Biochemist: The target is a DUF1653 domain-containing protein, with this sequence: MKKSEYEYRIRKKHYSGKKFLCWIEYKTSRRRFYLWGDVIEVWCEYKEPVLDALDAEVLDTVCFDDVEHAQNYVKKLKSGELDDEIIST

The starting binder is this nanobody: EVQLVESGGGVVQPGGSLRLSCAASGSISDNYPMAWYRQAPGKQRELVALIFRRGFSISADSVKGRFTISRVNAKDTVYLQMNSLRPEDTALYYCYMEDRSPYGIEDYWGQGTLVTVSS

Predicted structure:
């Protein structure tokens, strides 16, 4: 499923000292009990690849300290700018 | 199940430095934020600094410029470098990890390591 096809929301979490972070979540389906049970809708954190200290590619949550920046990033995701493509040669 | 073990607390003079370490073990997924909190006597527990695997971090205004949070993902270890220590930094310092999944969020806390800053 392409990034532009998901439903998104922004989660905001408050910390002490008037600090907060927010991140983007996308709506998807999972089975309630990993491999069985009813299919339920859940919200997963939007993540992007980063390299760790062992030069291995891992996924980590994209975080914001400004809600408007997160909102603008959701617009970017919905626009299809970040969708994977197959390039003909 | 996750366990967090802190170390590096102690007694220092004002202006001194300490480095706290926290090692996480157990059933750890790839992508937990880790943090340091502190609690001084008679005060509420407060966030000191938090860091994600990718290195994005936030810190309390009261420690900005003096404390640096870092992590080594290969060791599942977070550090707090504390410089220019002041008496008001005296507290029990806790390691924290937030296990985030589509099915829920679980908080894990260490037992704490004591930092005392006094003349």
């Amino acid at each position: 499923m392409k990034k532009s096809e998901y439903e998104y929301r922004i989660r905001k979490k408050h910390y002490s000292g008037k600090k907060f972070l927010c991140w983007i979540e996308y709506k998807t389906s999972r089975r309630r009990f990993y491999l069985w049970g009813d299919v339920i809708e859940v919200w997963c954190e939007y993540k992007e690849p980063v390299l760790d200290a062992l030069d291995a590619e891992v996924l980590d949550t994209v975080c914001f300290d400004d809600v408007e920046h997160a909102q603008n990033y959701v617009k970017k995701l919905k626009s299809g700018e970040l969708d994977d493509e197959i390039i003909s040669t | 199940e996750v366990q967090l073990v802190e170390s590096g607390g102690g007694v220092v003079q004002p202006g001194g430095s300490l480095r706290l370490s926290c090692a996480a073990s157990g059933s750890i997924s790839d992508n937990y934020p880790m943090a340091w909190y502190r609690q001084a006597p008679g005060k509420q527990r407060e966030l000191v600094a938090l860091i994600f695997r990718r290195g994005f971090s936030i810190s309390a205004d009261s420690v900005k410029g003096r404390f640096t949070i870092s992590r080594v993902n290969a060791k599942d270890t977070v550090y707090l470098q504390m410089n220019s220590l002041r008496p008001e930094d005296t507290a029990l310092y806790y390691c924290y990890m937030e296990d985030r999944s589509p099915y829920g969020i679980e908080d894990y806390w260490g037992q704490g390591t004591l930092v005392t800053v006094s003349s």

Structural biologist: All structures and binding changes here are computational predictions, not observations.

Biochemist: Numbering sequentially along each chain, what happens when the binder takes asparagine 31 to arginine, serine 59 to threonine and tyrosine 103 to threonine?

Structural biologist: Predicted affinity falls. In the parent, Asn31 lies against target Lys47 and Tyr103 against target Arg30. Arginine might repel that lysine, but without a reliable pose the cause stays open.

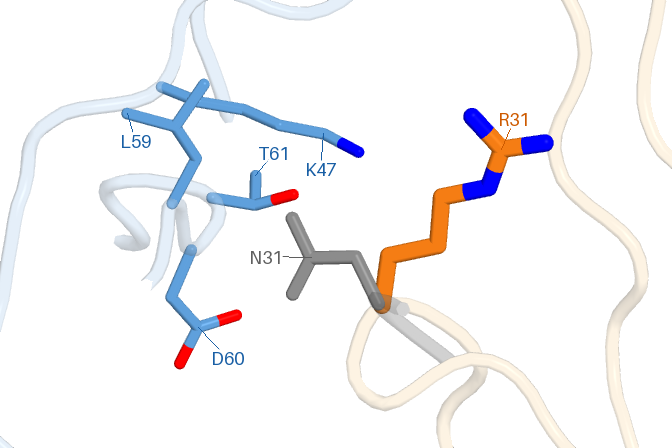
Asparagine 31 to arginine near target Lys47 and Asp60, with the old side chain gray, the new orange and target residues blue. Only one of the repeated predictions is pictured each time, with dashes for its possible hydrogen bonds; the text counts only contacts that most of the models share.

Biochemist: What about arginine 53 to lysine with arginine 54 to valine?

Structural biologist: That comes out behind in the prediction. Both CDR2 arginines make backbone hydrogen bonds to target Asp60, and Arg53 pairs with target Asp52. The replacements cannot be placed confidently.

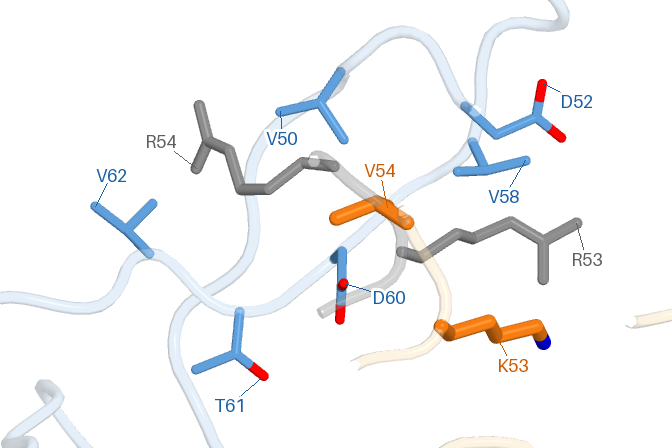
Arginine 53 to lysine and arginine 54 to valine, near target Asp52 and Asp60.

Biochemist: And phenylalanine 52 to glycine with arginine 53 to tryptophan?

Structural biologist: Predicted affinity barely moves. Glycine gives up packing against target Leu21, Thr61 and Cys63, while tryptophan loses the salt bridge but rests on target Val58 and Asp60. The contacts don't explain why this costs so little.

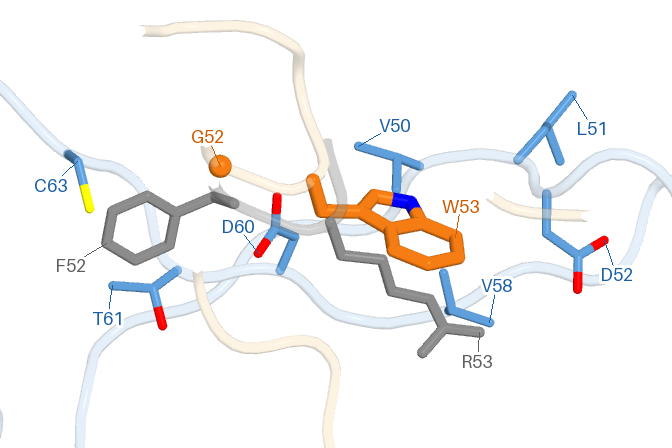
Phenylalanine 52 to glycine and arginine 53 to tryptophan, near target Val58, Asp60 and Cys63.

Biochemist: Take phenylalanine 52 to tyrosine, arginine 53 to serine and isoleucine 58 to leucine.

Structural biologist: The calculation has no clear preference. Tyr52 keeps the ring's partners, Ser53 hydrogen-bonds to target Asp60, and Leu58 trades target Tyr15 for Lys19 while keeping Leu21. The salt bridge to target Asp52 again looks dispensable.

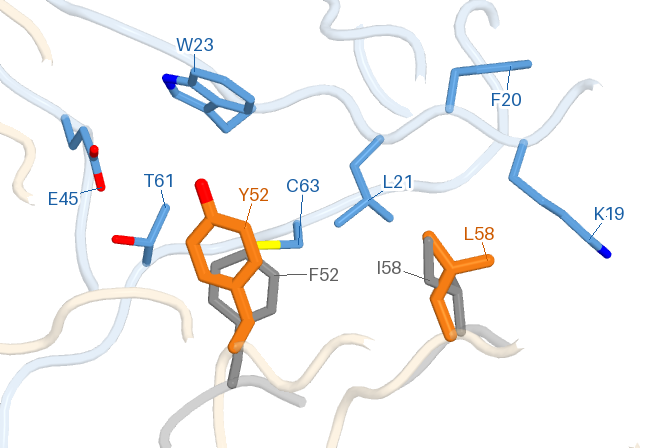
Phenylalanine 52 to tyrosine and isoleucine 58 to leucine, near target Lys19, Leu21 and Cys63.

Biochemist: How does arginine 54 to aspartate fare with serine 59 to tryptophan?

Structural biologist: It is disfavored by the calculation, with no dependable pose. Aspartate beside target Asp60 could be repelled, or tryptophan could crowd target Lys19, which serine only grazes.

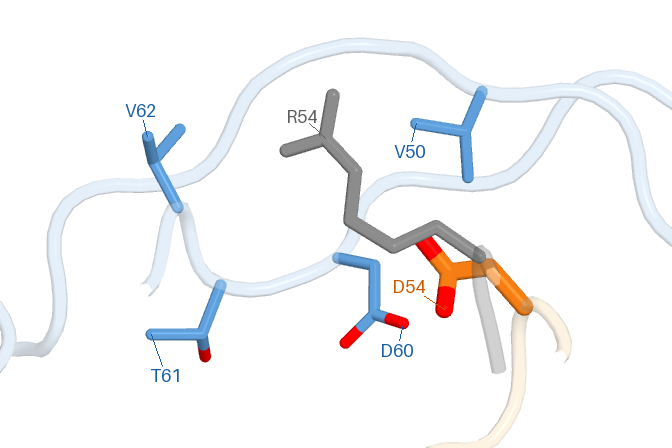
Arginine 54 to aspartate, near target Val50 and Asp60.

Biochemist: And arginine 53 to tyrosine, arginine 54 to serine and glutamate 98 to aspartate?

Structural biologist: Predicted affinity holds about level. Tyr53 keeps only target Val58, but Ser54 retains the backbone bond to target Asp60 and adds a side-chain bond. Asp98 still pairs with target Lys13, suggesting that a shorter acid suffices.

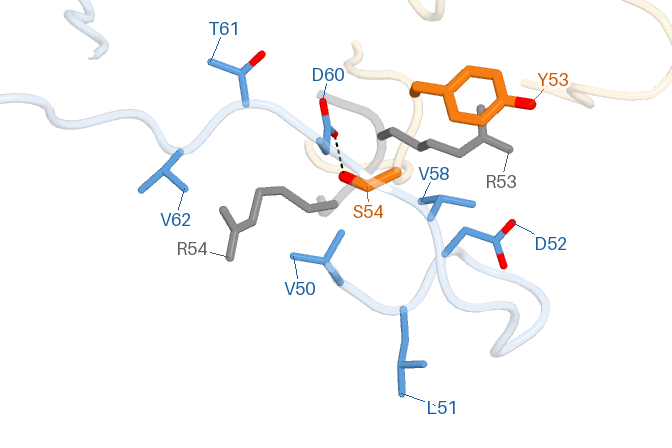
Arginine 53 to tyrosine and arginine 54 to serine, near target Val58 and Asp60.

Biochemist: What of asparagine 31 to tryptophan with arginine 100 to tryptophan?

Structural biologist: Predicted affinity is lower. The parent's Arg100, in CDR3, leans on target Trp23 and pairs with Glu45. Tryptophan cannot supply that charge, though the uncertain pose leaves either mutation suspect.

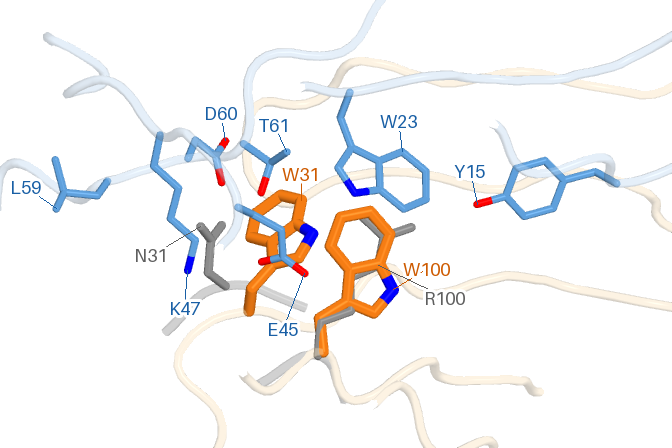
Asparagine 31 to tryptophan and arginine 100 to tryptophan, near target Trp23, Glu45 and Lys47.

Biochemist: Consider proline 33 to serine, glycine 55 to isoleucine and isoleucine 105 to tyrosine.

Structural biologist: Predicted affinity rises sharply, and this becomes the parent. None of the old residues contacts the target steadily, and among the new only Ile55 does, packing against target Asp52 and bonding through its backbone to Asp60. Binder Arg53 switches from target Asp52 to Glu45, and binder Phe52 reaches target Trp23. CDR2 may be better seated, but no mutation can take sole credit.

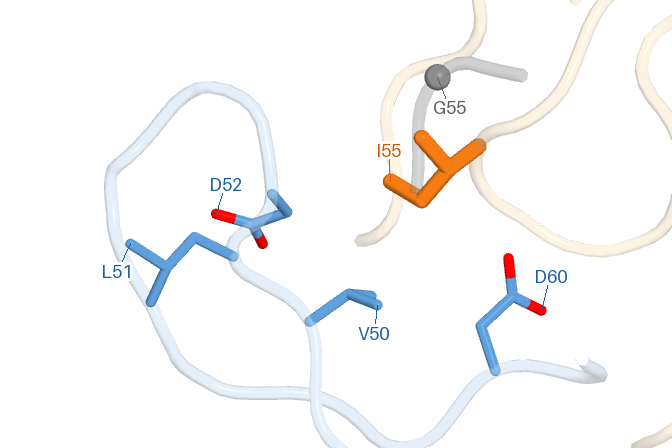
Glycine 55 to isoleucine, near target Val50, Asp52 and Asp60.

Biochemist: What does tyrosine 103 to glutamine do alone?

Structural biologist: It leaves predicted affinity essentially unchanged, so the parent stays. Tyr103 now only brushes target Arg30, and glutamine finds no lasting partner, so little seems at stake.

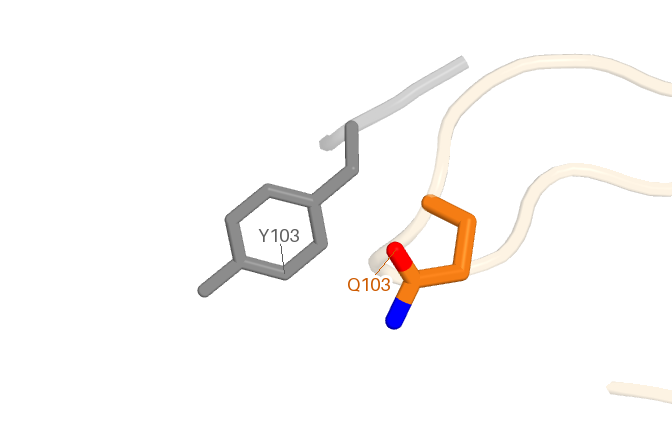
Tyrosine 103 to glutamine, with the old binder overlaid on the new pose and no target residue close enough to draw.

Biochemist: And phenylalanine 56 to glutamate with tyrosine 103 to valine?

Structural biologist: That comes out far behind in the prediction. Phe56 covers target Leu21 and Cys63, whereas glutamate keeps only Cys63, and binder Arg53 loses its salt bridge. Val103 still skims target Arg30, so charge on a hydrophobic patch is the likelier cause.

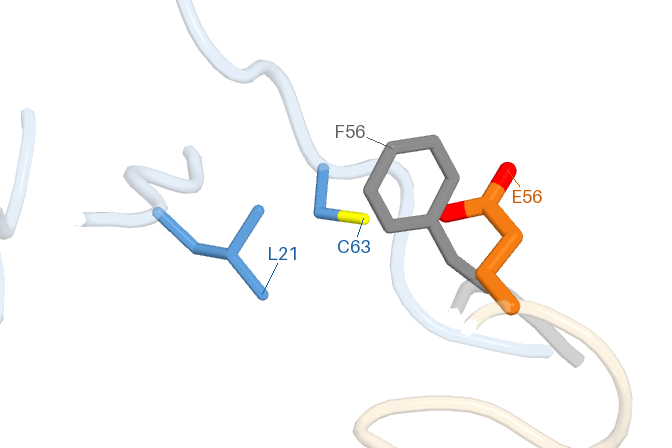
Phenylalanine 56 to glutamate, near target Leu21 and Cys63.

Biochemist: What about asparagine 31 to serine?

Structural biologist: The calculation favors it, making it the new parent. This CDR1 residue's hydrogen bond moves from target Lys47 to Glu45, a good acceptor for a hydroxyl. Binder Tyr105 also settles against target Arg11 and Trp23, so part of the benefit may be indirect.

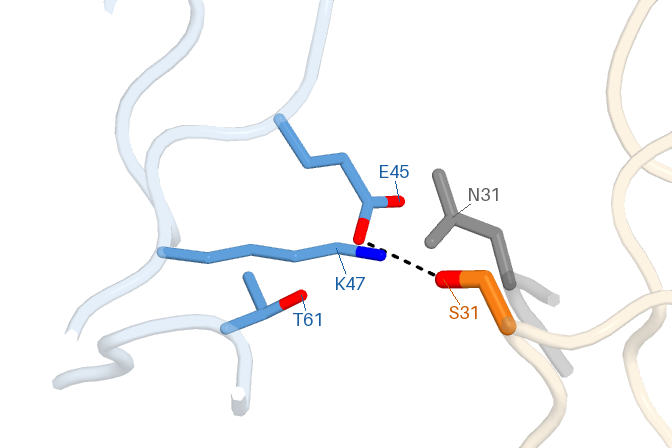
Asparagine 31 to serine, near target Glu45 and Lys47.

Biochemist: Suppose we take serine 31 to asparagine and arginine 54 to asparagine.

Structural biologist: Predicted affinity falls steeply. Asn31 returns to target Lys47, undoing the previous gain. Asn54 drifts off target Asp60, and binder Ile55 loses its backbone bond there too. Both mutations probably contribute.

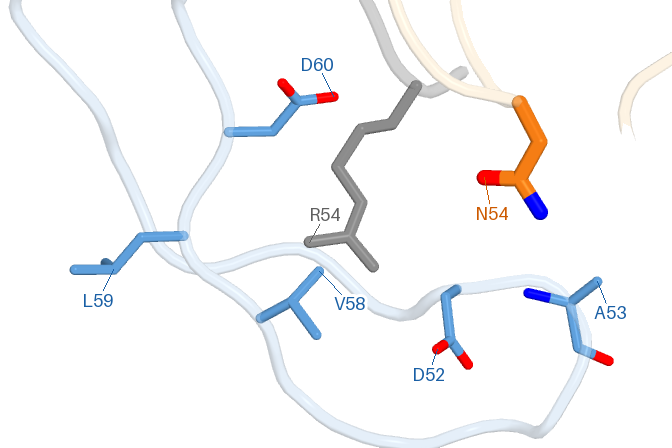
Arginine 54 to asparagine, near target Asp52, Ala53 and Asp60.

Biochemist: And leucine 50 to isoleucine with glutamate 98 to valine?

Structural biologist: The calculation strongly disfavors the pair and yields no trustworthy pose. In the parent, Leu50 packs against target Tyr15, while Glu98 hydrogen-bonds to that tyrosine and pairs with target Lys13. Valine can do neither polar job, a plausible but unproven cause.

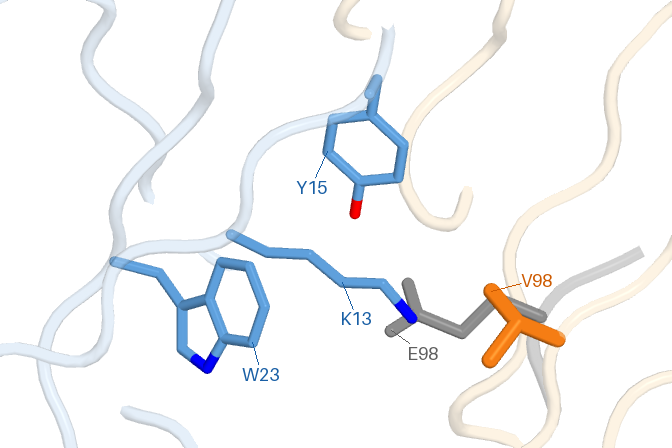
Glutamate 98 to valine, near target Lys13 and Tyr15.

Biochemist: How about leucine 50 to tyrosine with phenylalanine 52 to tyrosine?

Structural biologist: Predicted affinity is much lower. Tyr50 leaves target Tyr15 for Lys13, the pose shifts, and binder Leu47 loses its backbone bond to target Ser16. Tyr52 keeps its packing, adds a bond to target Glu45 and was tolerated earlier, so I suspect bulk at 50.

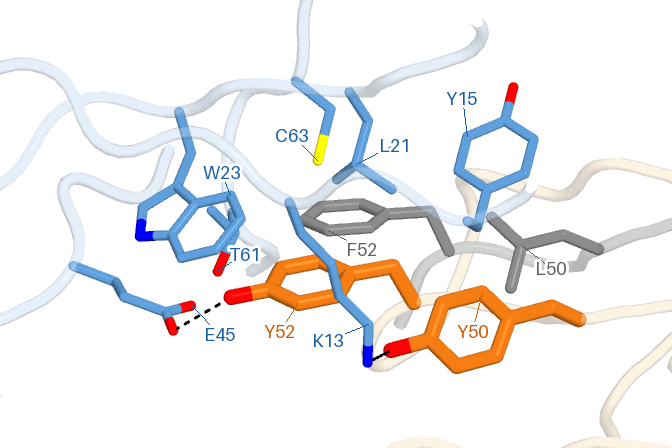
Leucine 50 to tyrosine and phenylalanine 52 to tyrosine, near target Lys13, Tyr15 and Glu45.

Biochemist: Take arginine 100 to histidine with tyrosine 105 to lysine.

Structural biologist: This finishes well behind in the prediction. His100 touches target Trp23 but forfeits arginine's bond to the target Trp43 backbone. Tyr105 packs against target Arg11 and Trp23 and hydrogen-bonds to Trp23, Glu25 and Glu45; lysine keeps none of this. Several binder contacts with target Lys13 also go, suggesting a loosened CDR3.

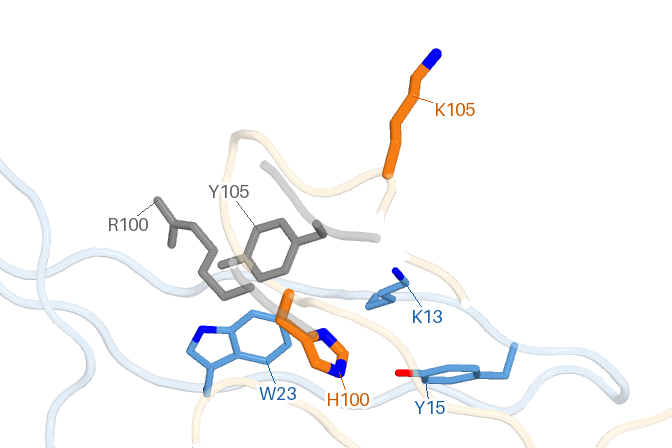
Arginine 100 to histidine and tyrosine 105 to lysine near target Lys13, Tyr15 and Trp23, with the old binder overlaid on the new pose.

Biochemist: What about isoleucine 58 to methionine with proline 102 to leucine?

Structural biologist: Predicted affinity is higher, so both carry forward. Met58 keeps contact with target Leu21, while Leu102 reaches target Arg30, which proline no longer holds. Binder Ile55 also gains target Val58. Added packing may explain it, though the mutations cannot be separated.

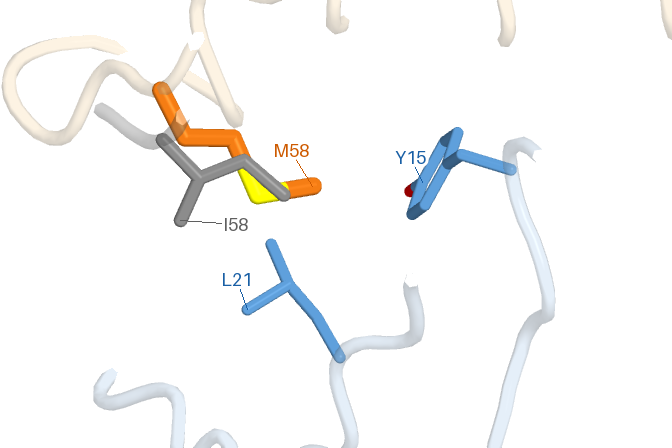
Isoleucine 58 to methionine, near target Tyr15 and Leu21.

Biochemist: And aspartate 30 to serine with arginine 54 to leucine?

Structural biologist: The prediction is about even, and the parent stays. Neither residue at 30 engages the target. Leu54 loses target Val58 and Leu59 but keeps its packing and backbone bond with Asp60, which seem to matter more than positive charge.

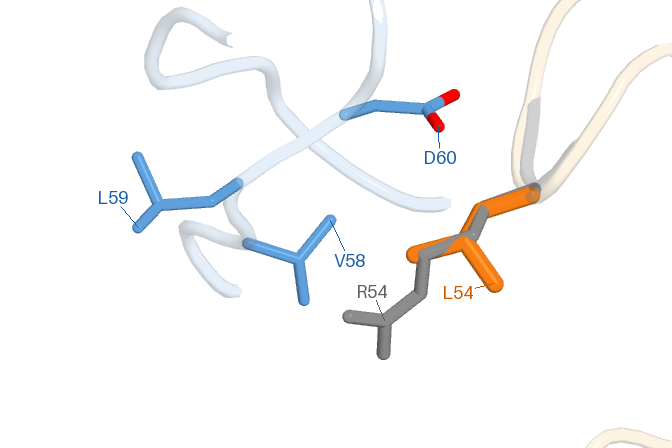
Arginine 54 to leucine, near target Val58, Leu59 and Asp60.

Biochemist: What does phenylalanine 56 to tyrosine do?

Structural biologist: Predicted affinity hardly changes, and the parent keeps phenylalanine. Either ring covers target Leu21 and Cys63, and the hydroxyl apparently adds nothing.

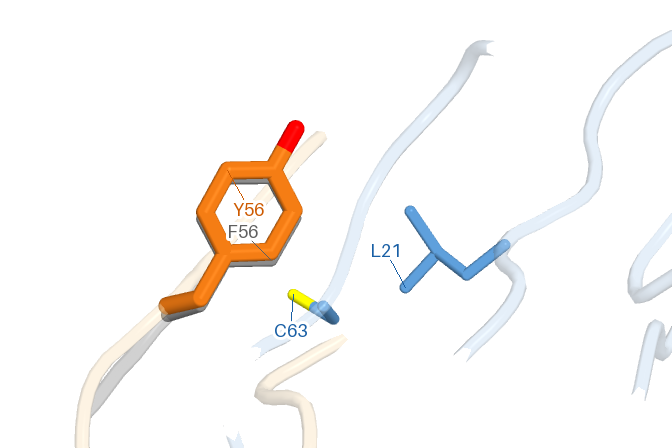
Phenylalanine 56 to tyrosine, near target Leu21 and Cys63.

Biochemist: And arginine 100 to valine?

Structural biologist: It comes out behind in the prediction. Arginine pairs with target Glu25 and bonds to the Trp43 backbone, whereas valine merely grazes Glu45. Binder Tyr37 also loses target Tyr15. Arginine's reach and charge both seem useful here.

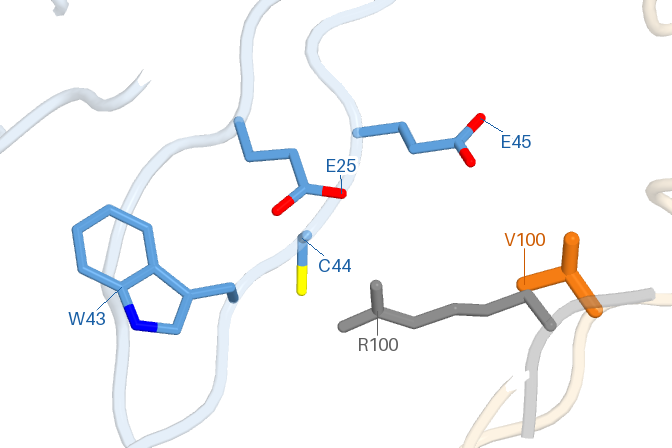
Arginine 100 to valine, near target Glu25, Trp43 and Glu45.

Biochemist: Which design is best overall?

Structural biologist: The one carrying Ser31, Ser33, Ile55, Met58, Leu102 and Tyr105. Its predicted affinity is far higher than the start's, and its interface is confidently modelled. Its sequence is: EVQLVESGGGVVQPGGSLRLSCAASGSISDSYSMAWYRQAPGKQRELVALIFRRIFSMSADSVKGRFTISRVNAKDTVYLQMNSLRPEDTALYYCYMEDRSLYGYEDYWGQGTLVTVSS

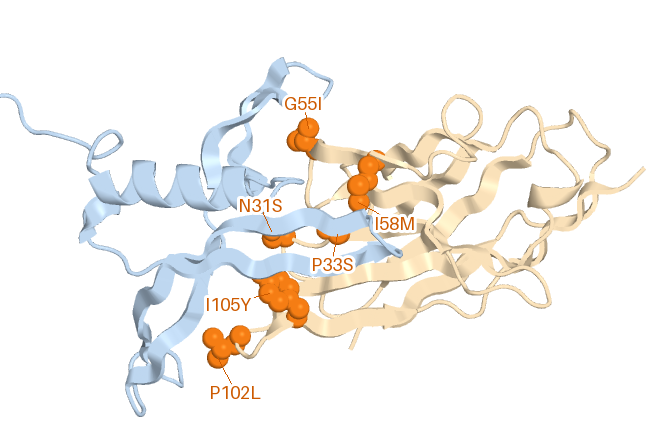
The final complex, with the target pale blue, the binder pale orange and side chains that differ from the start as orange spheres.

Biochemist: So what does this target want from a binder?

Structural biologist: The predictions favor hydrophobic cover for target Leu21 and Cys63, from an aromatic ring at binder 56, flanked by Phe52 and Met58, with Leu50 against target Tyr15. They favor backbone bonds from binder 54 and 55 to target Asp60, with isoleucine at 55 and arginine, serine or leucine at 54.

For polar contacts, they favor a small hydroxyl at binder 31, an acid at 98 for target Lys13, arginine at 100 for target Glu25, and tyrosine at 105 against target Trp23. Binder 53 and 103 look more forgiving.

Avoid valine at 100. More tentatively, since these came alongside other mutations, avoid bulk at 31 or 50, valine, aspartate or asparagine at 54, charge at 56 or 105, and losing the acid at 98.